# Fitting antibody loops to a bacterial UPF0213 protein

How does an antibody grip a surface where greasy rings lie beside charged groups? Aromatic side chains favor close packing away from water, while charges are costly to bury without a partner. Our target, the bacterial UPF0213 protein in the ldhD 5' region, presents both at one site.

Target sequence: MEAPSENGFYFYVLWCADQTLYTGYTVNLKQRVARHNSGQGAKYTRVPKRRPVQLLYYESFENQHDAMSAEYFFKKQSRKEKLKYLKNNGVIVTTFSH

Starting antibody Fv: VH: EVQLVESGGGLVQPGGSLRLSCAASEFTFKKHFMSWVRQAPGKGLEWVSVITRSGLASYADSVKGRFTISRDNSKNTLYLQMNSLRAEDTGVYYCARVSAGYFAYWGQGTLVTVSS VL: DIQMTQSPSSLSASVGDRVTITCQASQDIKSRLNWYQQKPGKAPKLLIFDTNKLQTGVPSRFSASGSGTDFTFTISSLQPEDIATYYCHQSQSINGTFGQGTRLEIK

Structure prediction before any mutation:
Amino acid sequence: MEAPSENGFYFYVLWCADQTLYTGYTVNLKQRVARHNSGQGAKYTRVPKRRPVQLLYYESFENQHDAMSAEYFFKKQSRKEKLKYLKNNGVIVTTFSH
Amino acid sequence: EVQLVESGGGLVQPGGSLRLSCAASEFTFKKHFMSWVRQAPGKGLEWVSVITRSGLASYADSVKGRFTISRDNSKNTLYLQMNSLRAEDTGVYYCARVSAGYFAYWGQGTLVTVSS
Amino acid sequence: DIQMTQSPSSLSASVGDRVTITCQASQDIKSRLNWYQQKPGKAPKLLIFDTNKLQTGVPSRFSASGSGTDFTFTISSLQPEDIATYYCHQSQSINGTFGQGTRLEIK
């Protein structure tokens, strides 16, 4: 999924190279994804086996509070629930068992 | 011009169930978080539940496990399924549109009475 | 949960008076404090959000200020139609909490 360049209020979900999910909030999504991939992002994505990351999903909001609330609600979900949420929003991830 | 109209309230015995509806119009319903807030007779306001645009929800501890908030974005309708009702659930239930955590618009409420 | 304490619980004032209601939070809520008016038999109405921002259509005689844990709501010149119960509400946490309300009467 391609990240918007404009400033805004974004809840977003990354697919990490180790097949894990990372959830975040940002005002500049394109820049934030680039920072994750450069190892300058969050502690979680500084681990080399988790990069490169792919933007799986995002939602834009009119304000910071609603975007951070969406992040909060999503983080509380189990991995199974997160994948179901993504599927219900048209996002399907394929995992490799090897 | 935002309109929120609650329905489904009534008299029910303890242990019973009710389903509340809130019909929304004059705004883009699917773009907003929605909430239920209740008020017992002669008492203050109490938040009950909130639902995100895509259906994730949170509940007050007092109703968790008994109440379910849901929405149908194609029908511009918010729901509250209330099970295992207790006397302390008696009150007026308001549907509210949420912006940044505060309640900018409210319906007129529907009365739920839980009594033997 | 964040407890919200309003003062006073009730108050009586004359038309034209300046009315002040305070709200205290049990912990820092930054600027996430809102004020609602509820007239008898009616739904609550948002007056002020995020400490001091007036909702569209709210008369300028309503104002508010504060930060952190201490917040103040003011009616600069009380009008007969301002008979209501006023509630503060914190939206810092998902489980938003209301104050117990302040009943305002006209002498």

Nothing here is measured in a lab: every structure and outcome is a computer prediction. Antibody residues are marked VH or VL and numbered sequentially along each chain; unmarked residues belong to the target. Each mutant is built on the best design so far, the baseline, and compared with it.

## The central helix and the loops facing it

VH Phe33 rests against the target's Phe61 and Ser69, VH Thr52 touches Phe73, and the backbone of VL Ser91 hydrogen-bonds to His65. Does swapping VH Phe33 to Val, VH Thr52 to Ile and VL Ser91 to Arg sacrifice binding strength?

Prediction: Yes, strength is lost. The mutant cannot be placed reliably on the target. Losing the aromatic ring may cost packing, but any of the swaps could be responsible.

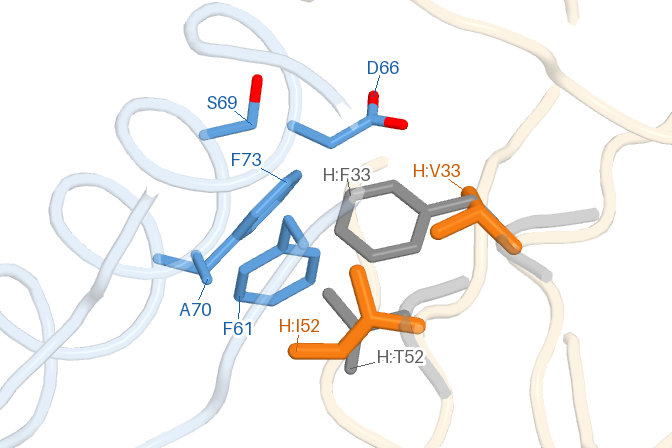
VH Phe33 to Val and VH Thr52 to Ile are overlaid on the baseline pose, with old side chains gray, new ones orange, and target residues including Phe61, Ser69 and Phe73 blue. Only one of the repeated predictions is pictured each time, with dashes for its possible hydrogen bonds; some don't hold up in repeat predictions, and the text doesn't count them.

VH Gly101 only grazes His65 and Asp66. Would VH Gly101 to Ile disrupt binding?

Prediction: Yes, severely. No dependable bound arrangement emerges. The loop probably needs either glycine's small size or its backbone freedom.

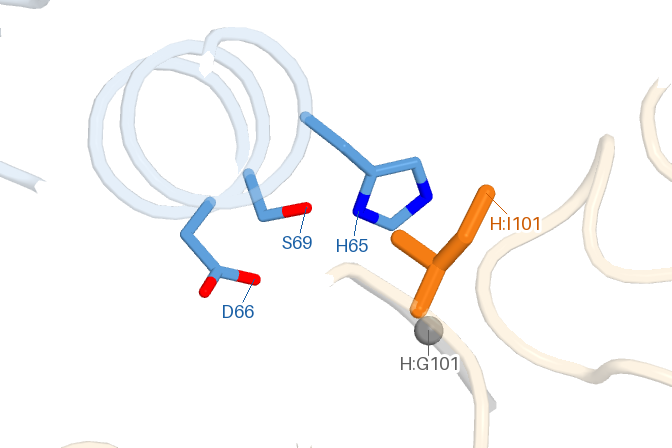
VH Gly101 to Ile is overlaid on the baseline pose beside His65, Asp66 and Ser69.

In the same loop, VH Ser99 scarcely reaches Asn63 and Asp66. Can you tell whether VH Ser99 to Tyr improves or worsens binding?

Prediction: It improves binding, and this mutant becomes the baseline. The tyrosine lies against Glu62 and Asn63, although VH Leu56 loses its contact with Tyr85. The larger side chain plausibly spans a gap that serine leaves open.

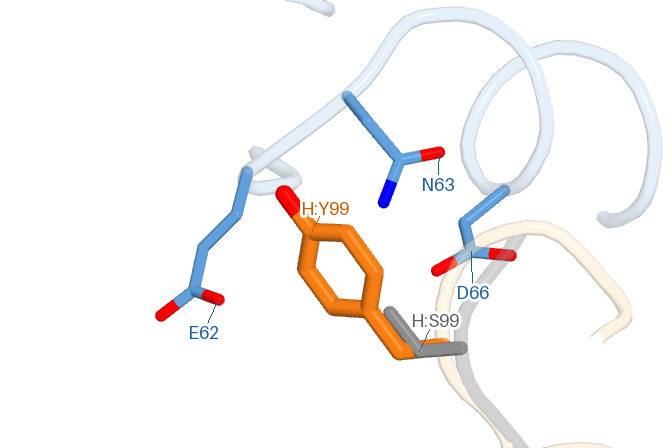
VH Ser99 to Tyr is shown with Glu62, Asn63 and Asp66.

VL Ile94 sits against Tyr72 and Phe73. Does VL Ile94 to His represent an improvement in binding?

Prediction: Yes, an improvement, and we carry it forward. Histidine keeps both aromatic neighbors, adds contacts with Met68 and Ser69, and hydrogen-bonds to Ser69. A polar ring seems suited to this partly polar stretch of helix. Elsewhere, VH Val50 gains contact with Phe73, VH Arg53 forms a salt bridge with Glu62, VH Phe33 trades Ser69 for Asp66, and VH Tyr99 lets go of Glu62.

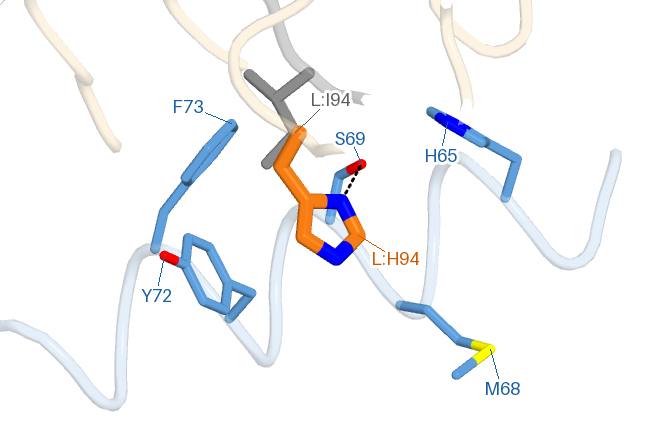
VL Ile94 to His is shown with Met68, Ser69, Tyr72 and Phe73.

## The aromatic patch and its acidic neighbors

In this baseline, VH Leu56 nestles among Phe11, Ala70, Phe74 and Tyr85. Pick the word for binding after VH Leu56 to Tyr: stronger or weaker?

Prediction: Much weaker. Tyrosine touches Gln77 and Tyr85 but leaves the rest of the hydrophobic cluster, suggesting that its ring does not fit where leucine does. VH Arg53 also loses its salt bridge with Glu62, and VH Phe33 shifts from Asp66 to Ala70.

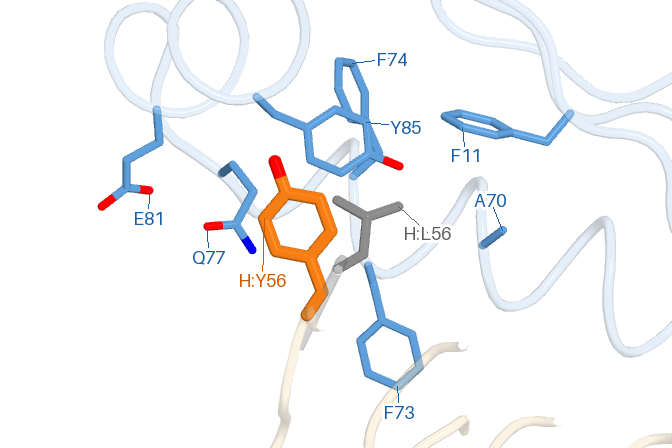
VH Leu56 to Tyr is shown among Phe11, Ala70, Phe74, Gln77 and Tyr85.

VH Ser54 hydrogen-bonds to Glu59 and Tyr85 and, through its backbone, to Asn89. VH Tyr99 contacts Asn63, and VL Ser93 brushes His65. Take VH Ser54 to Asp, VH Tyr99 to Leu and VL Ser93 to Tyr together: keep or toss?

Prediction: Toss; binding is far worse. The mutant's position on the target is too uncertain to read contacts from. Repulsion between the new aspartate and Glu59 is plausible, but we cannot separate it from the other swaps.

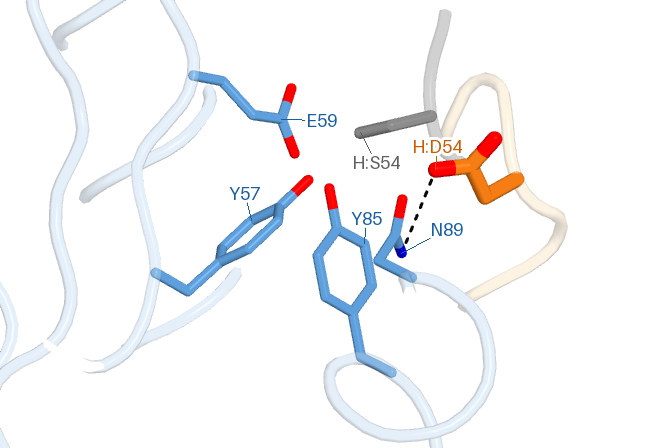
VH Ser54 to Asp is shown with Tyr57, Glu59, Tyr85 and Asn89.

While VH Tyr99 touches Asn63, the backbone of VH Ala100 hydrogen-bonds to Asp66, and VL His94 holds Met68, Ser69, Tyr72 and Phe73. Does combining VH Tyr99 to Ser, VH Ala100 to Asp and VL His94 to Glu sacrifice binding strength?

Prediction: Yes, a great deal. The serine makes no lasting contact, the aspartate touches Asn63 but loses the bond to Asp66, and the glutamate gives up Met68 and the hydrogen bond to Ser69. Undoing earlier gains and adding acids near an acidic surface may both contribute.

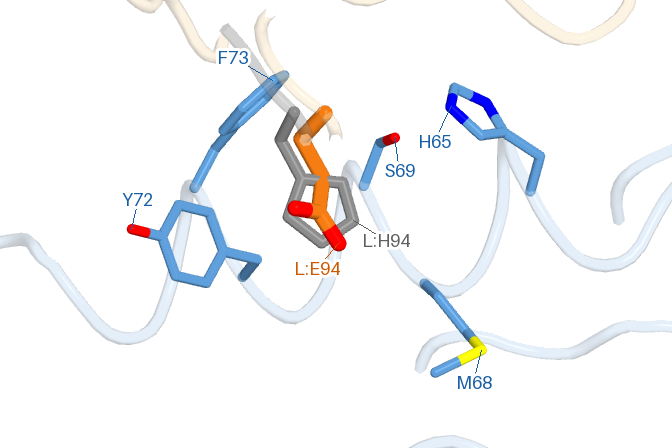
VL His94 to Glu is shown with Met68, Ser69, Tyr72 and Phe73.

VH Val50 leans on Phe73. Would VH Val50 to Arg disrupt binding?

Prediction: Yes, badly. The modelled complex is unreliable, so we can only infer that a long, charged side chain is hard to accommodate in valine's compact, nonpolar place.

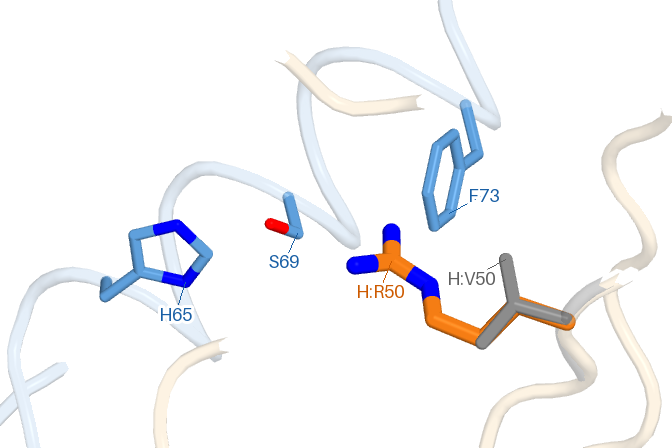
VH Val50 to Arg is overlaid on the baseline pose near His65, Ser69 and Phe73.

Return to VL His94, which spans Met68, Tyr72 and Phe73 while hydrogen-bonding to Ser69. Does VL His94 to Val improve or worsen binding?

Prediction: It worsens binding. Valine still touches Ser69, Tyr72 and Phe73, but loses Met68 and the hydrogen bond. Isoleucine and glutamate lack these too, which suggests they underlie histidine's advantage. VH Leu56 also slips off Phe11 and Ala70, and VH Arg53 parts from Glu62.

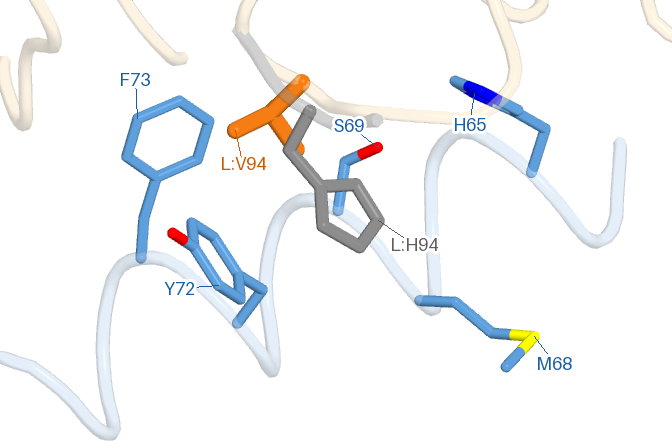
VL His94 to Val is shown with Met68, Ser69, Tyr72 and Phe73.

## The rim of the interface

VH Ser58 touches Phe73. Is VH Ser58 to Asp an improvement in binding?

Prediction: Yes, and it joins the baseline. Aspartate keeps the contact with Phe73 and adds a salt bridge to Lys76. That charge pairing is the likely source of the gain.

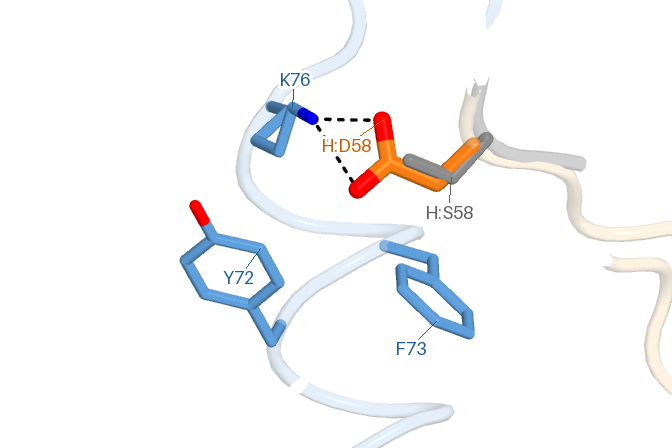
VH Ser58 to Asp is shown with Tyr72, Phe73 and Lys76.

VL Arg32 lies against His65. Which word fits binding after VL Arg32 to His: stronger or weaker?

Prediction: Weaker. The new histidine has no consistent contact with the target, probably because it lacks arginine's reach.

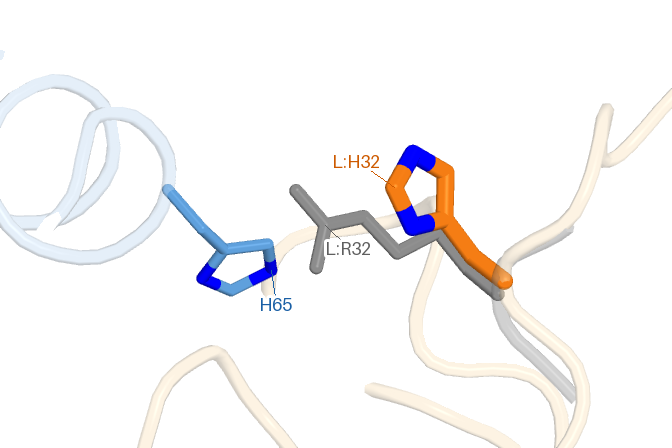
VL Arg32 to His is shown with the target's His65.

VH Lys30 has no regular partner on the target. VH Lys30 to Ser: keep or toss?

Prediction: Either; binding is about the same, and the baseline keeps its lysine. Serine finds no partner either, which likely explains the indifference.

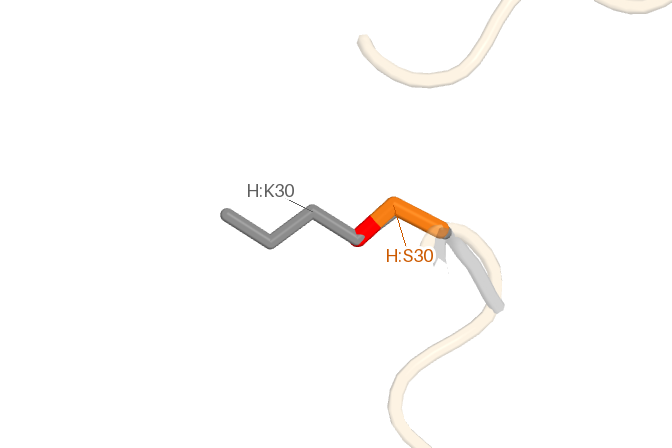
VH Lys30 to Ser is shown with no target residue near enough to draw.

VL Asn52 makes no sustained contact with the target. Does VL Asn52 to Ser sacrifice binding strength?

Prediction: No, strength is roughly preserved, and the baseline stays as it is. Serine also stays clear of the target, so there seems little to gain or lose.

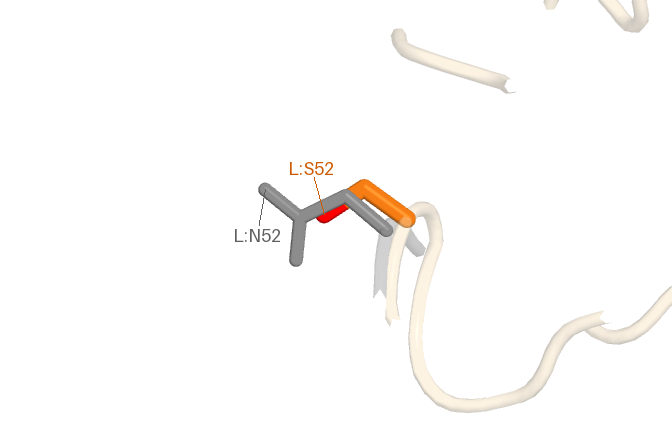
VL Asn52 to Ser is shown with no target residue in range.

## The target's strands and adjoining loop

VH Lys30 remains out of contact. VH Ser54 hydrogen-bonds to Glu59, Tyr85 and Asn89, and the backbone of VH Ala100 to Asp66. Would VH Lys30 to Ser, VH Ser54 to Arg and VH Ala100 to Ser together disrupt binding?

Prediction: No, they enhance it, and all three enter the baseline. VH Arg54 trades the old hydrogen bonds for one to Tyr57 and lies along Glu59, Tyr85 and Asn89. VH Ser100 keeps the backbone bond and adds contact with Asn63. VH Tyr99 regains Glu62, and the backbone of VL Ser93 now bonds to His65.

Since VH Lys30 to Ser is neutral alone, the gain probably comes from one or both of the others. A positive charge near Glu59 makes chemical sense, but no mutant isolates it.

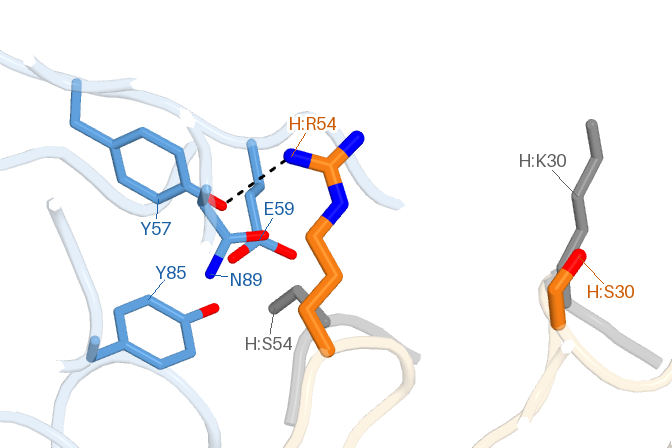
VH Ser54 to Arg and VH Lys30 to Ser are shown with Tyr57, Glu59, Tyr85 and Asn89.

VH Arg53 forms a salt bridge with Glu59, hydrogen-bonds to the backbone of Ser60 and rests on Phe61. VH Tyr99 touches Glu62, while VH Ser100 engages Asn63 and Asp66. Can you tell whether combining VH Arg53 to Val, VH Tyr99 to Phe and VH Ser100 to Gly improves or worsens binding?

Prediction: It worsens binding. Valine hardly reaches Glu59. Phenylalanine contacts Glu62 and Asn63, glycine keeps only the backbone bond to Asp66, and VL Ser93 loses its bond to His65. Losing arginine's network is the likeliest cause, though the other swaps may contribute.

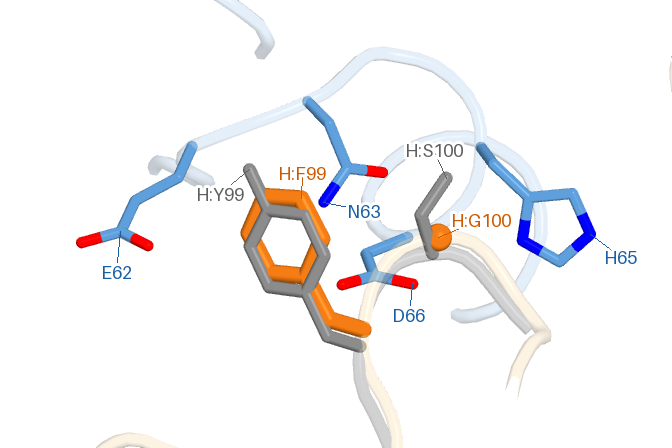
VH Tyr99 to Phe and VH Ser100 to Gly are shown with Glu62, Asn63, His65 and Asp66.

## The whole interface

The best design carries VH Lys30 to Ser, VH Ser54 to Arg, VH Ser58 to Asp, VH Ser99 to Tyr, VH Ala100 to Ser and VL Ile94 to His. Its interface is modelled with confidence, and its predicted binding is far better than the starting antibody's.

Final sequences: VH: EVQLVESGGGLVQPGGSLRLSCAASEFTFSKHFMSWVRQAPGKGLEWVSVITRRGLADYADSVKGRFTISRDNSKNTLYLQMNSLRAEDTGVYYCARVYSGYFAYWGQGTLVTVSS VL: DIQMTQSPSSLSASVGDRVTITCQASQDIKSRLNWYQQKPGKAPKLLIFDTNKLQTGVPSRFSASGSGTDFTFTISSLQPEDIATYYCHQSQSHNGTFGQGTRLEIK

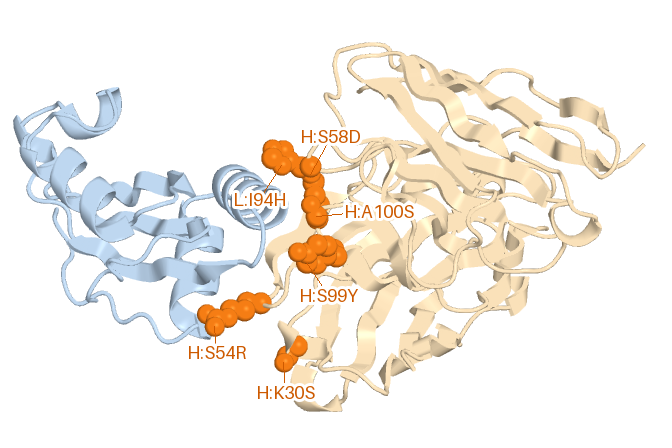
The final complex shows the target in pale blue, the antibody in pale orange, and side chains that differ from the start as orange spheres.

So what does this target want? At the aromatic patch, the predictions favor modestly sized side chains: VH Val50 and VH Thr52 against Phe73, and VH Leu56 among Ala70, Phe74 and Tyr85. Along the helix, they favor a hydrogen-bonding ring at VL His94 and the reach of VL Arg32, although the latter's contact with His65 is not evident in the final model. The rings of VH Phe33 and VH Tyr99 cover Phe61 and Glu62, while antibody backbone groups bond to His65 and Asp66.

The predictions also favor matching charges locally: VH Asp58 beside Lys76 and, on the evidence of combined swaps, VH Arg53 and VH Arg54 beside Glu59. They argue against bulk in place of VH Gly101, arginine in place of VH Val50, tyrosine in place of VH Leu56 and, less certainly, new acids near Glu59 or Asp66.